# Reading the interface of a minibinder for an ABM domain-containing protein

The target, an ABM domain-containing protein: MPYIIATNTYPSHKQNEVIKKYLELIPKYPTDESTGEVVAQPVAFTNKGFKVLSIWEVKEGKFEEAFRRINTYFYEFKDIEGYEADIRVLSTFPEAISIAGIPSPE

The starting binder, a 68-residue minibinder: SRLRSEDGREEFREFIEALLRLMDDNPDKSDRIGLIIQKAIAAYQMGRLTRKKARALLRIAKEIVREN

Computed backbone of the complex, before any changes:
Amino acid sequence: MPYIIATNTYPSHKQNEVIKKYLELIPKYPTDESTGEVVAQPVAFTNKGFKVLSIWEVKEGKFEEAFRRINTYFYEFKDIEGYEADIRVLSTFPEAISIAGIPSPE
Amino acid sequence: SRLRSEDGREEFREFIEALLRLMDDNPDKSDRIGLIIQKAIAAYQMGRLTRKKARALLRIAKEIVREN
Repeated sequence: MPYIIATNTYPSHKQNEVIKKYLELIPKYPTDESTGEVVAQPVAFTNKGFKVLSIWEVKEGKFEEAFRRINTYFYEFKDIEGYEADIRVLSTFPEAISIAGIPSPE
Repeated sequence: SRLRSEDGREEFREFIEALLRLMDDNPDKSDRIGLIIQKAIAAYQMGRLTRKKARALLRIAKEIVREN
């Protein structure tokens, strides 16, 4: 059961445009718990603008569907100048240990 | 009650648009109002935004606007 971590950044002066796009997309991408859930969504200011992380925990057997939906969603923001999205997949710590062949300490 | 239903979705949109108007009208305070908007969005996406919390966030944003 992997995590999908979406990191997006945008300049402070683009926040109105980003928020308006988010509101436009709500009916097209309603909350869908069938593939997973958002477990955290922290926000930071940086010297380059806002940085928002969205951390999804994916349900068993739903990874391809969740990954496609998340990528499709963030692609909608492509026309906002300075908007960047980075989507990563990370294993859980037990999964990473198992893949590396490292014996679990407990 | 929480803003999770289809009716709640539209109510959430109206709430965020009210915050956006405050932000647009007060550019010297836009970073602080923007943080309130992001807090509201995060709570909504996690299914934890109530009408009471939304009203409190709007009240806080209006207080920020009134600071000299």

The binder sets two helices against the site. One side is a helical stretch of the target carrying Gln15, Asn16, Ile19, Lys20, Tyr22, Leu23 and Ile26; the other includes its strand residues Tyr10, Val38, Val43 and Phe45 and loop residue Gln41.

All structures and binding effects here are computed, and none is measured. Each variant makes replacements in the parent sequence, the best binder so far, and is compared with it.

## L20M

Q: Binder Leu20 rests against target Asn16, Ile19 and Lys20. Is L20M affinity-enhancing, affinity-reducing or affinity-neutral?

A: Strongly affinity-enhancing, by prediction, and it enters the parent sequence. Met20 covers target Ile19 and Lys20, while binder Gln45 gains a hydrogen bond to target Tyr73. Methionine's flexible, unbranched chain may fit this surface more comfortably.

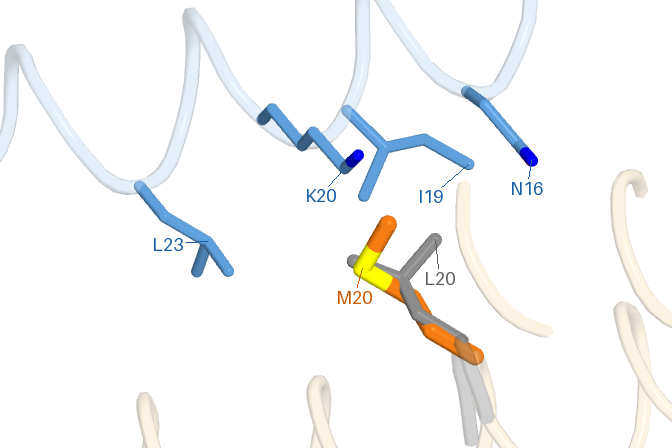
L20M beside target Asn16, Ile19, Lys20 and Leu23, with the old side chain gray, the new one orange and target residues blue. Each close-up shows one of several predicted models, with close polar atoms joined by dashes; the discussion ignores those that don't recur across predictions.

## Q45I

Q: Binder Gln45 hydrogen-bonds to target Gln41 and Tyr73. Is Q45I worth making?

A: Probably not; binding is predicted to fall. Ile45 only grazes target Thr31 and Gln41. Its side chain cannot hydrogen-bond, which likely explains the loss.

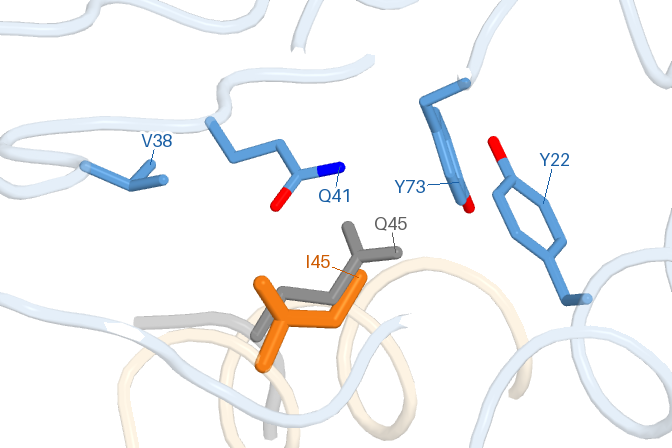
Q45I with target Tyr22, Val38, Gln41 and Tyr73.

## Q38H

Q: Binder Gln38 hydrogen-bonds to target Tyr10 and touches Val43. If we introduce Q38H, should we expect improvement?

A: No, expect a decline. His38 keeps both interactions and adds packing against target Tyr10 and Tyr22, so the contacts do not explain the drop.

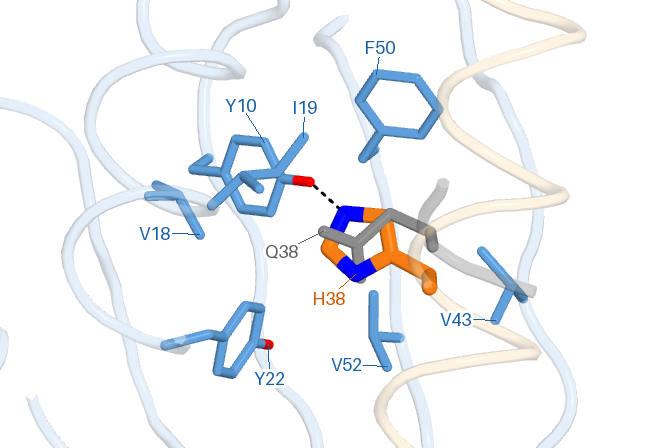
Q38H among target Tyr10, Ile19, Tyr22 and Val43.

## M20V

Q: Binder Met20 lies on target Ile19 and Lys20. How would you categorise M20V?

A: As sharply affinity-reducing in the prediction, with no reliable bound arrangement. Valine is probably too short to cover the patch, and its branching near the backbone suits helices poorly.

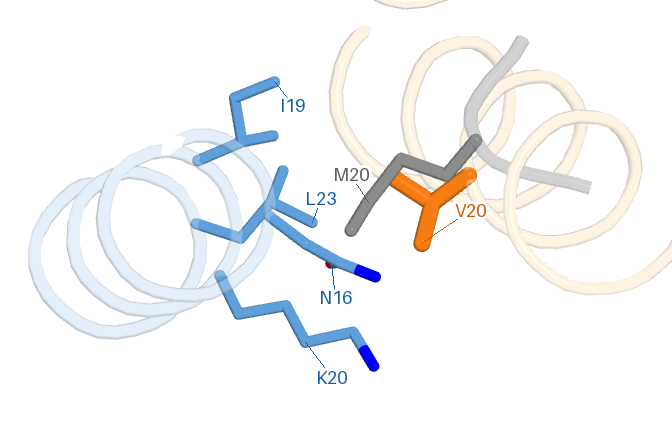
M20V near target Asn16, Ile19, Lys20 and Leu23.

## I41L and M46Y

Q: Binder Ile41 meets target Tyr22, and binder Met46 meets target Val38, Ala40 and Gln41. Are I41L and M46Y worthwhile together?

A: Probably not; a large loss of binding is predicted. Leu41 still meets target Tyr22, while Tyr46 trades target Ala40 for Trp56. The rigid ring may fit poorly, but either replacement could be responsible.

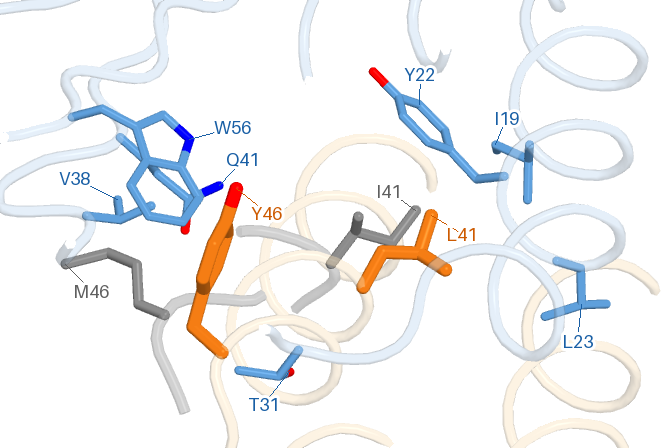
I41L and M46Y with target Tyr22, Val38, Gln41 and Trp56.

## R13Q and M20E

Q: Binder Arg13 brushes target Leu23 and Pro27, and binder Met20 covers target Ile19 and Lys20. Should R13Q with M20E improve the binder?

A: No, expect a steep decline. The binder cannot be placed with confidence. A charge against hydrophobic target Ile19 is a plausible cause, though M20E is not tested alone.

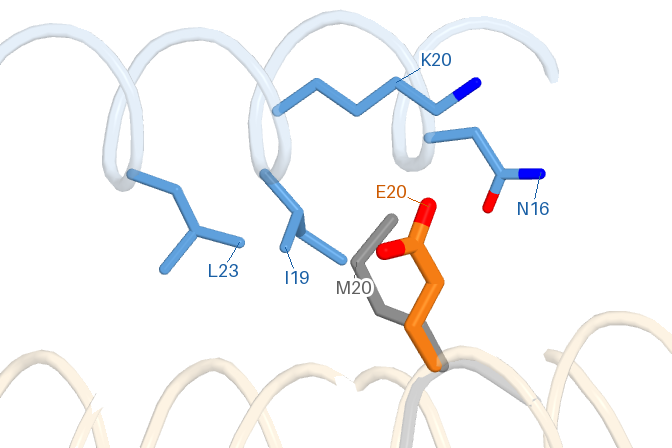
M20E, overlaid on the parent's pose, near target Ile19 and Lys20.

## A42P

Q: Binder Ala42 touches target Gln41. Does A42P enhance affinity, reduce it or leave it alone?

A: It greatly reduces predicted affinity, and no dependable complex emerges. Proline lacks the backbone amide hydrogen a helix needs, so it probably distorts the binder's second helix.

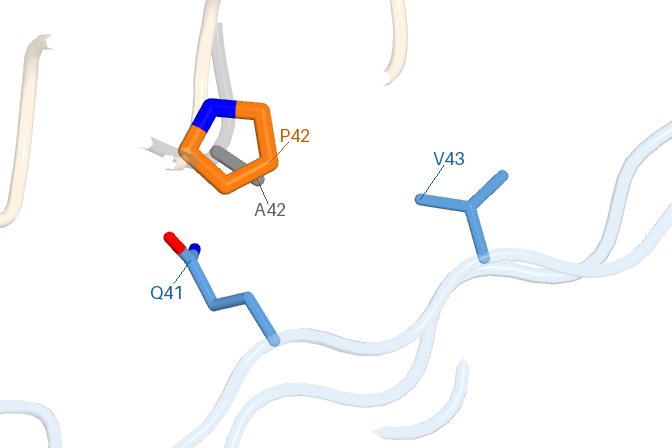
A42P beside target Gln41 and Val43.

## Q38W

Q: Binder Gln38 hydrogen-bonds to target Tyr10 and lies against Val43. Is Q38W worth it?

A: Not for binding; little change is expected, and the parent sequence stands. Trp38 keeps the hydrogen bond and spreads over target Tyr10, Val43, Phe50 and Val52. However, hydrogen bonds from binder Ser30 to target Gln15 and from binder Gln45 to target Gln41 disappear, perhaps cancelling the added packing.

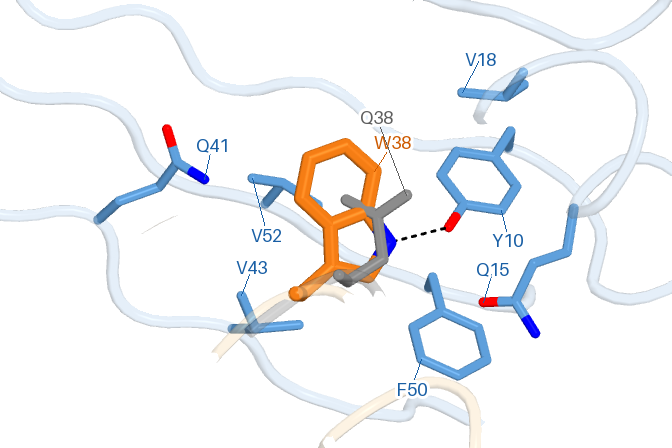
Q38W among target Tyr10, Val43, Phe50 and Val52.

## F12N and S30A

Q: Binder Phe12 leans on target Ile26, and binder Ser30 makes a backbone hydrogen bond with target Gln15. Would F12N with S30A help?

A: No, expect much weaker binding, with no trustworthy placement on the target. Small, polar asparagine may leave target Ile26 uncovered, but this variant cannot separate the two replacements.

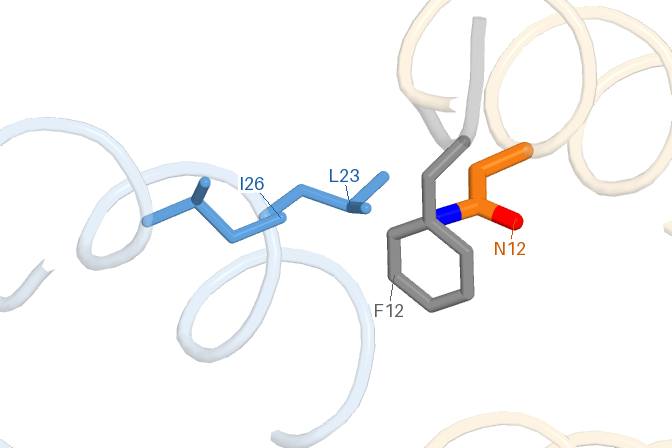
F12N, overlaid on the parent's pose, near target Leu23 and Ile26.

## S30L and A42M

Q: Binder Ser30 has its backbone bond to target Gln15, and binder Ala42 touches target Gln41. How would you categorise S30L with A42M?

A: As strongly affinity-reducing, by prediction. Leu30 loses the bond and presses against target Ser12, Gln15 and Phe50, while Met42 still touches target Gln41. Extra bulk at either position may disturb the fit.

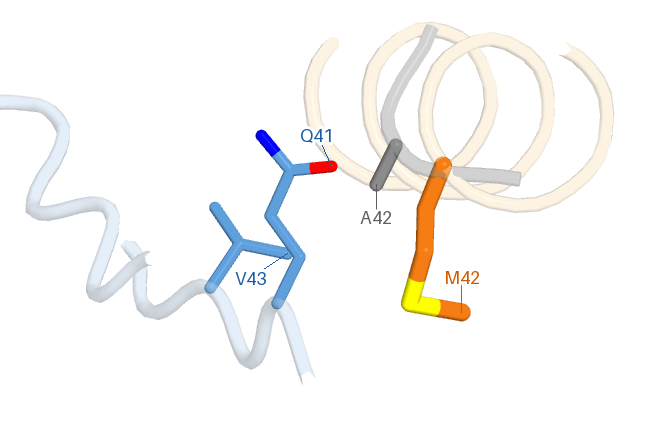
A42M beside target Gln41 and Val43.

## S30A

Q: Binder Ser30 bonds to target Gln15 through the backbone. Is S30A worth making alone?

A: Probably not; binding is predicted to fall. Ala30 keeps that bond, though binder Gln45 loses its link to target Tyr73. Serine's hydroxyl may help stabilise the start of the second helix. The drop is milder than with F12N included, suggesting that binder Phe12 matters too.

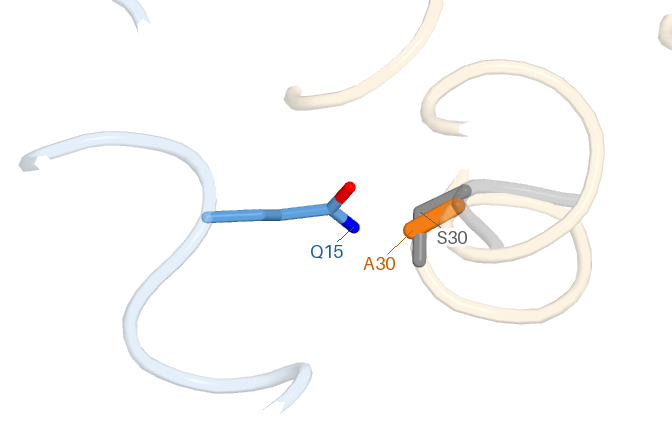
S30A next to target Gln15.

## R13I and Q45N

Q: Binder Arg13 skims target Leu23 and Pro27, and binder Gln45 hydrogen-bonds to target Gln41 and Tyr73. If we introduce R13I and Q45N, should we expect improvement?

A: Yes, improvement is expected, and both join L20M in the parent sequence. Ile13 only brushes target Leu23 and Ile26. Asn45 hydrogen-bonds to target Tyr22 and Gln41 and packs against Tyr22. The shorter amide may suit this spot, though neither replacement can be credited alone.

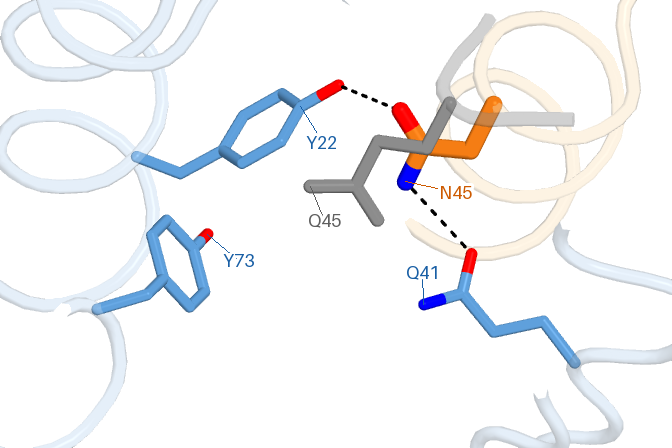
Q45N with target Tyr22, Gln41 and Tyr73.

## I16V

Q: Binder Ile16 sits against target Leu23. Is I16V affinity-enhancing, affinity-reducing or affinity-neutral?

A: Roughly affinity-neutral in the prediction, so Ile16 stays. Val16 still reaches target Leu23, suggesting that the missing carbon contributes little.

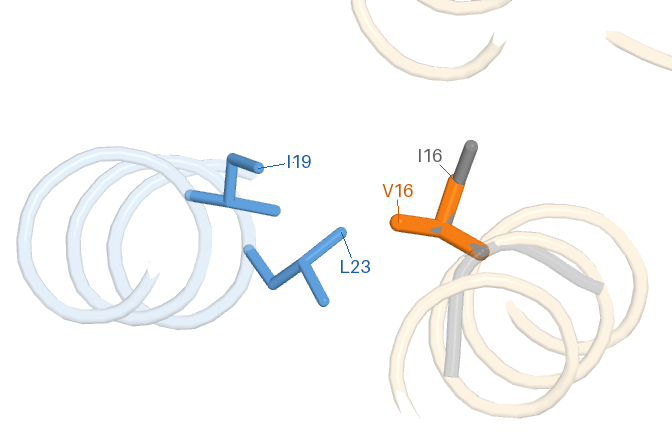
I16V near target Ile19 and Leu23.

## Q38H in the new parent sequence

Q: Binder Gln38 still hydrogen-bonds to target Tyr10 and touches Val43. With Ile13 and Asn45 in the binder, is Q38H worth it?

A: Probably not; binding is again predicted to fall. His38 keeps the bond and packs against target Tyr10, Val43 and Phe50. The contacts again offer no clear reason.

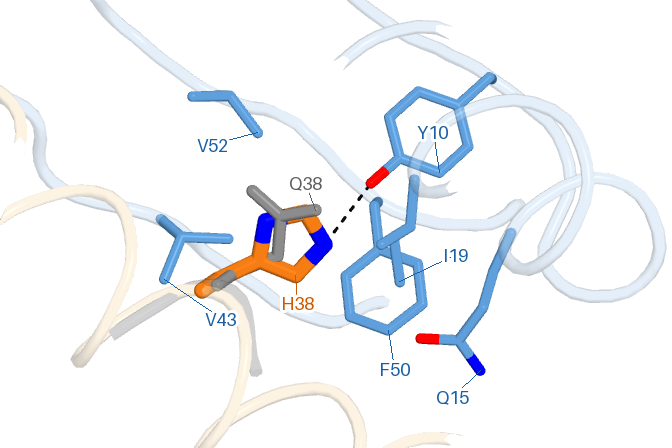
Q38H among target Tyr10, Val43, Phe50 and Val52.

## R9E and D31W

Q: Binder Arg9 rests on target Ile26, and binder Asp31 on target Phe45. Should R9E with D31W improve the binder?

A: No, expect a decline. Glu9 and Trp31 keep the same partners, leaving the loss unexplained. Tryptophan gains no new partner despite its size.

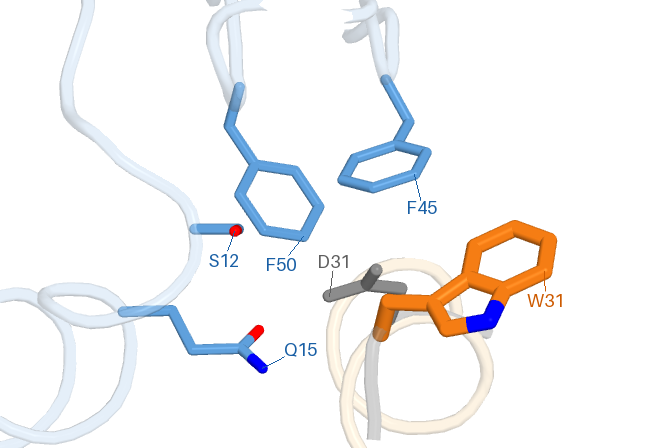
D31W near target Ser12, Gln15, Phe45 and Phe50.

## R9E

Q: Binder Arg9 contacts target Ile26. How would you categorise R9E alone?

A: As about affinity-neutral, by prediction, so Arg9 stays. Glu9 still touches target Ile26, probably through its carbon chain, where charge matters little. This points to D31W as the likely cause of the previous decline.

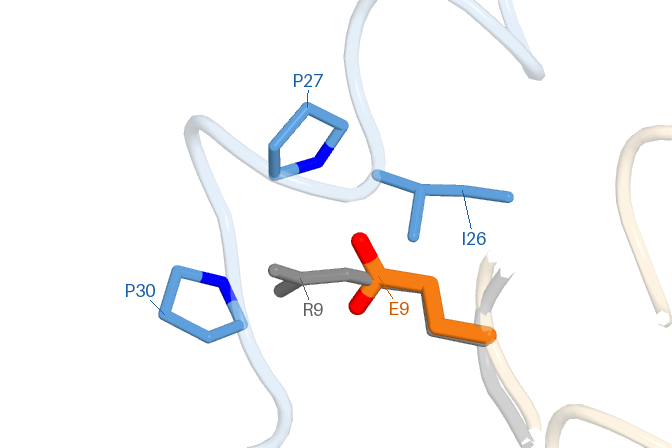
R9E near target Ile26, Pro27 and Pro30.

## What this target wants from a binder

The best design carries R13I, L20M and Q45N, and is predicted to bind far better than the start, with a confidently modelled interface.

Its sequence: SRLRSEDGREEFIEFIEALMRLMDDNPDKSDRIGLIIQKAIAAYNMGRLTRKKARALLRIAKEIVREN

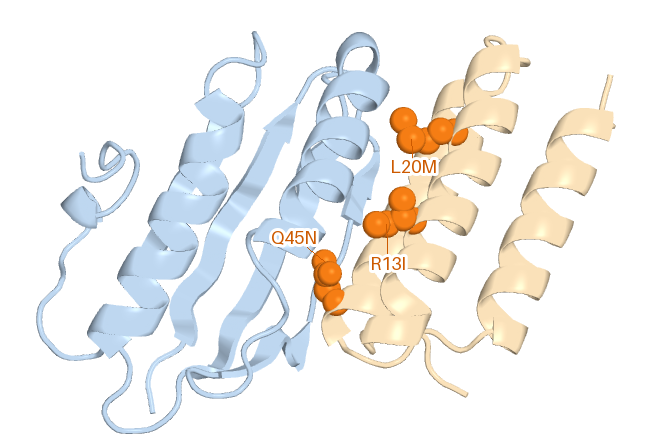
The final complex, with the target pale blue, the binder pale orange and side chains that differ from the start as orange spheres.

On the binder's first helix, the predictions favor hydrophobic cover for target Ile19, Tyr22, Leu23 and Ile26. Methionine at binder position 20 gives the clearest gain, and Phe12 appears important. Position 16 accepts isoleucine or valine, and position 9 accepts either charge.

On the second helix, they favor well-placed polar groups: binder Ser30 by target Gln15, binder Gln38 or tryptophan bonding to target Tyr10, and an amide at binder position 45 facing target Tyr22 and Gln41. The best of these amides is Asn45, tested only alongside Ile13. Binder Ile41, Ala42 and Met46 are best kept, though the evidence comes mostly from paired replacements.

The predictions argue against valine and probably glutamate at binder position 20, alanine at 30, histidine at 38, proline at 42, isoleucine at 45 and probably tryptophan at 31. Larger side chains that touch more of this target do not, on that account alone, improve predicted binding.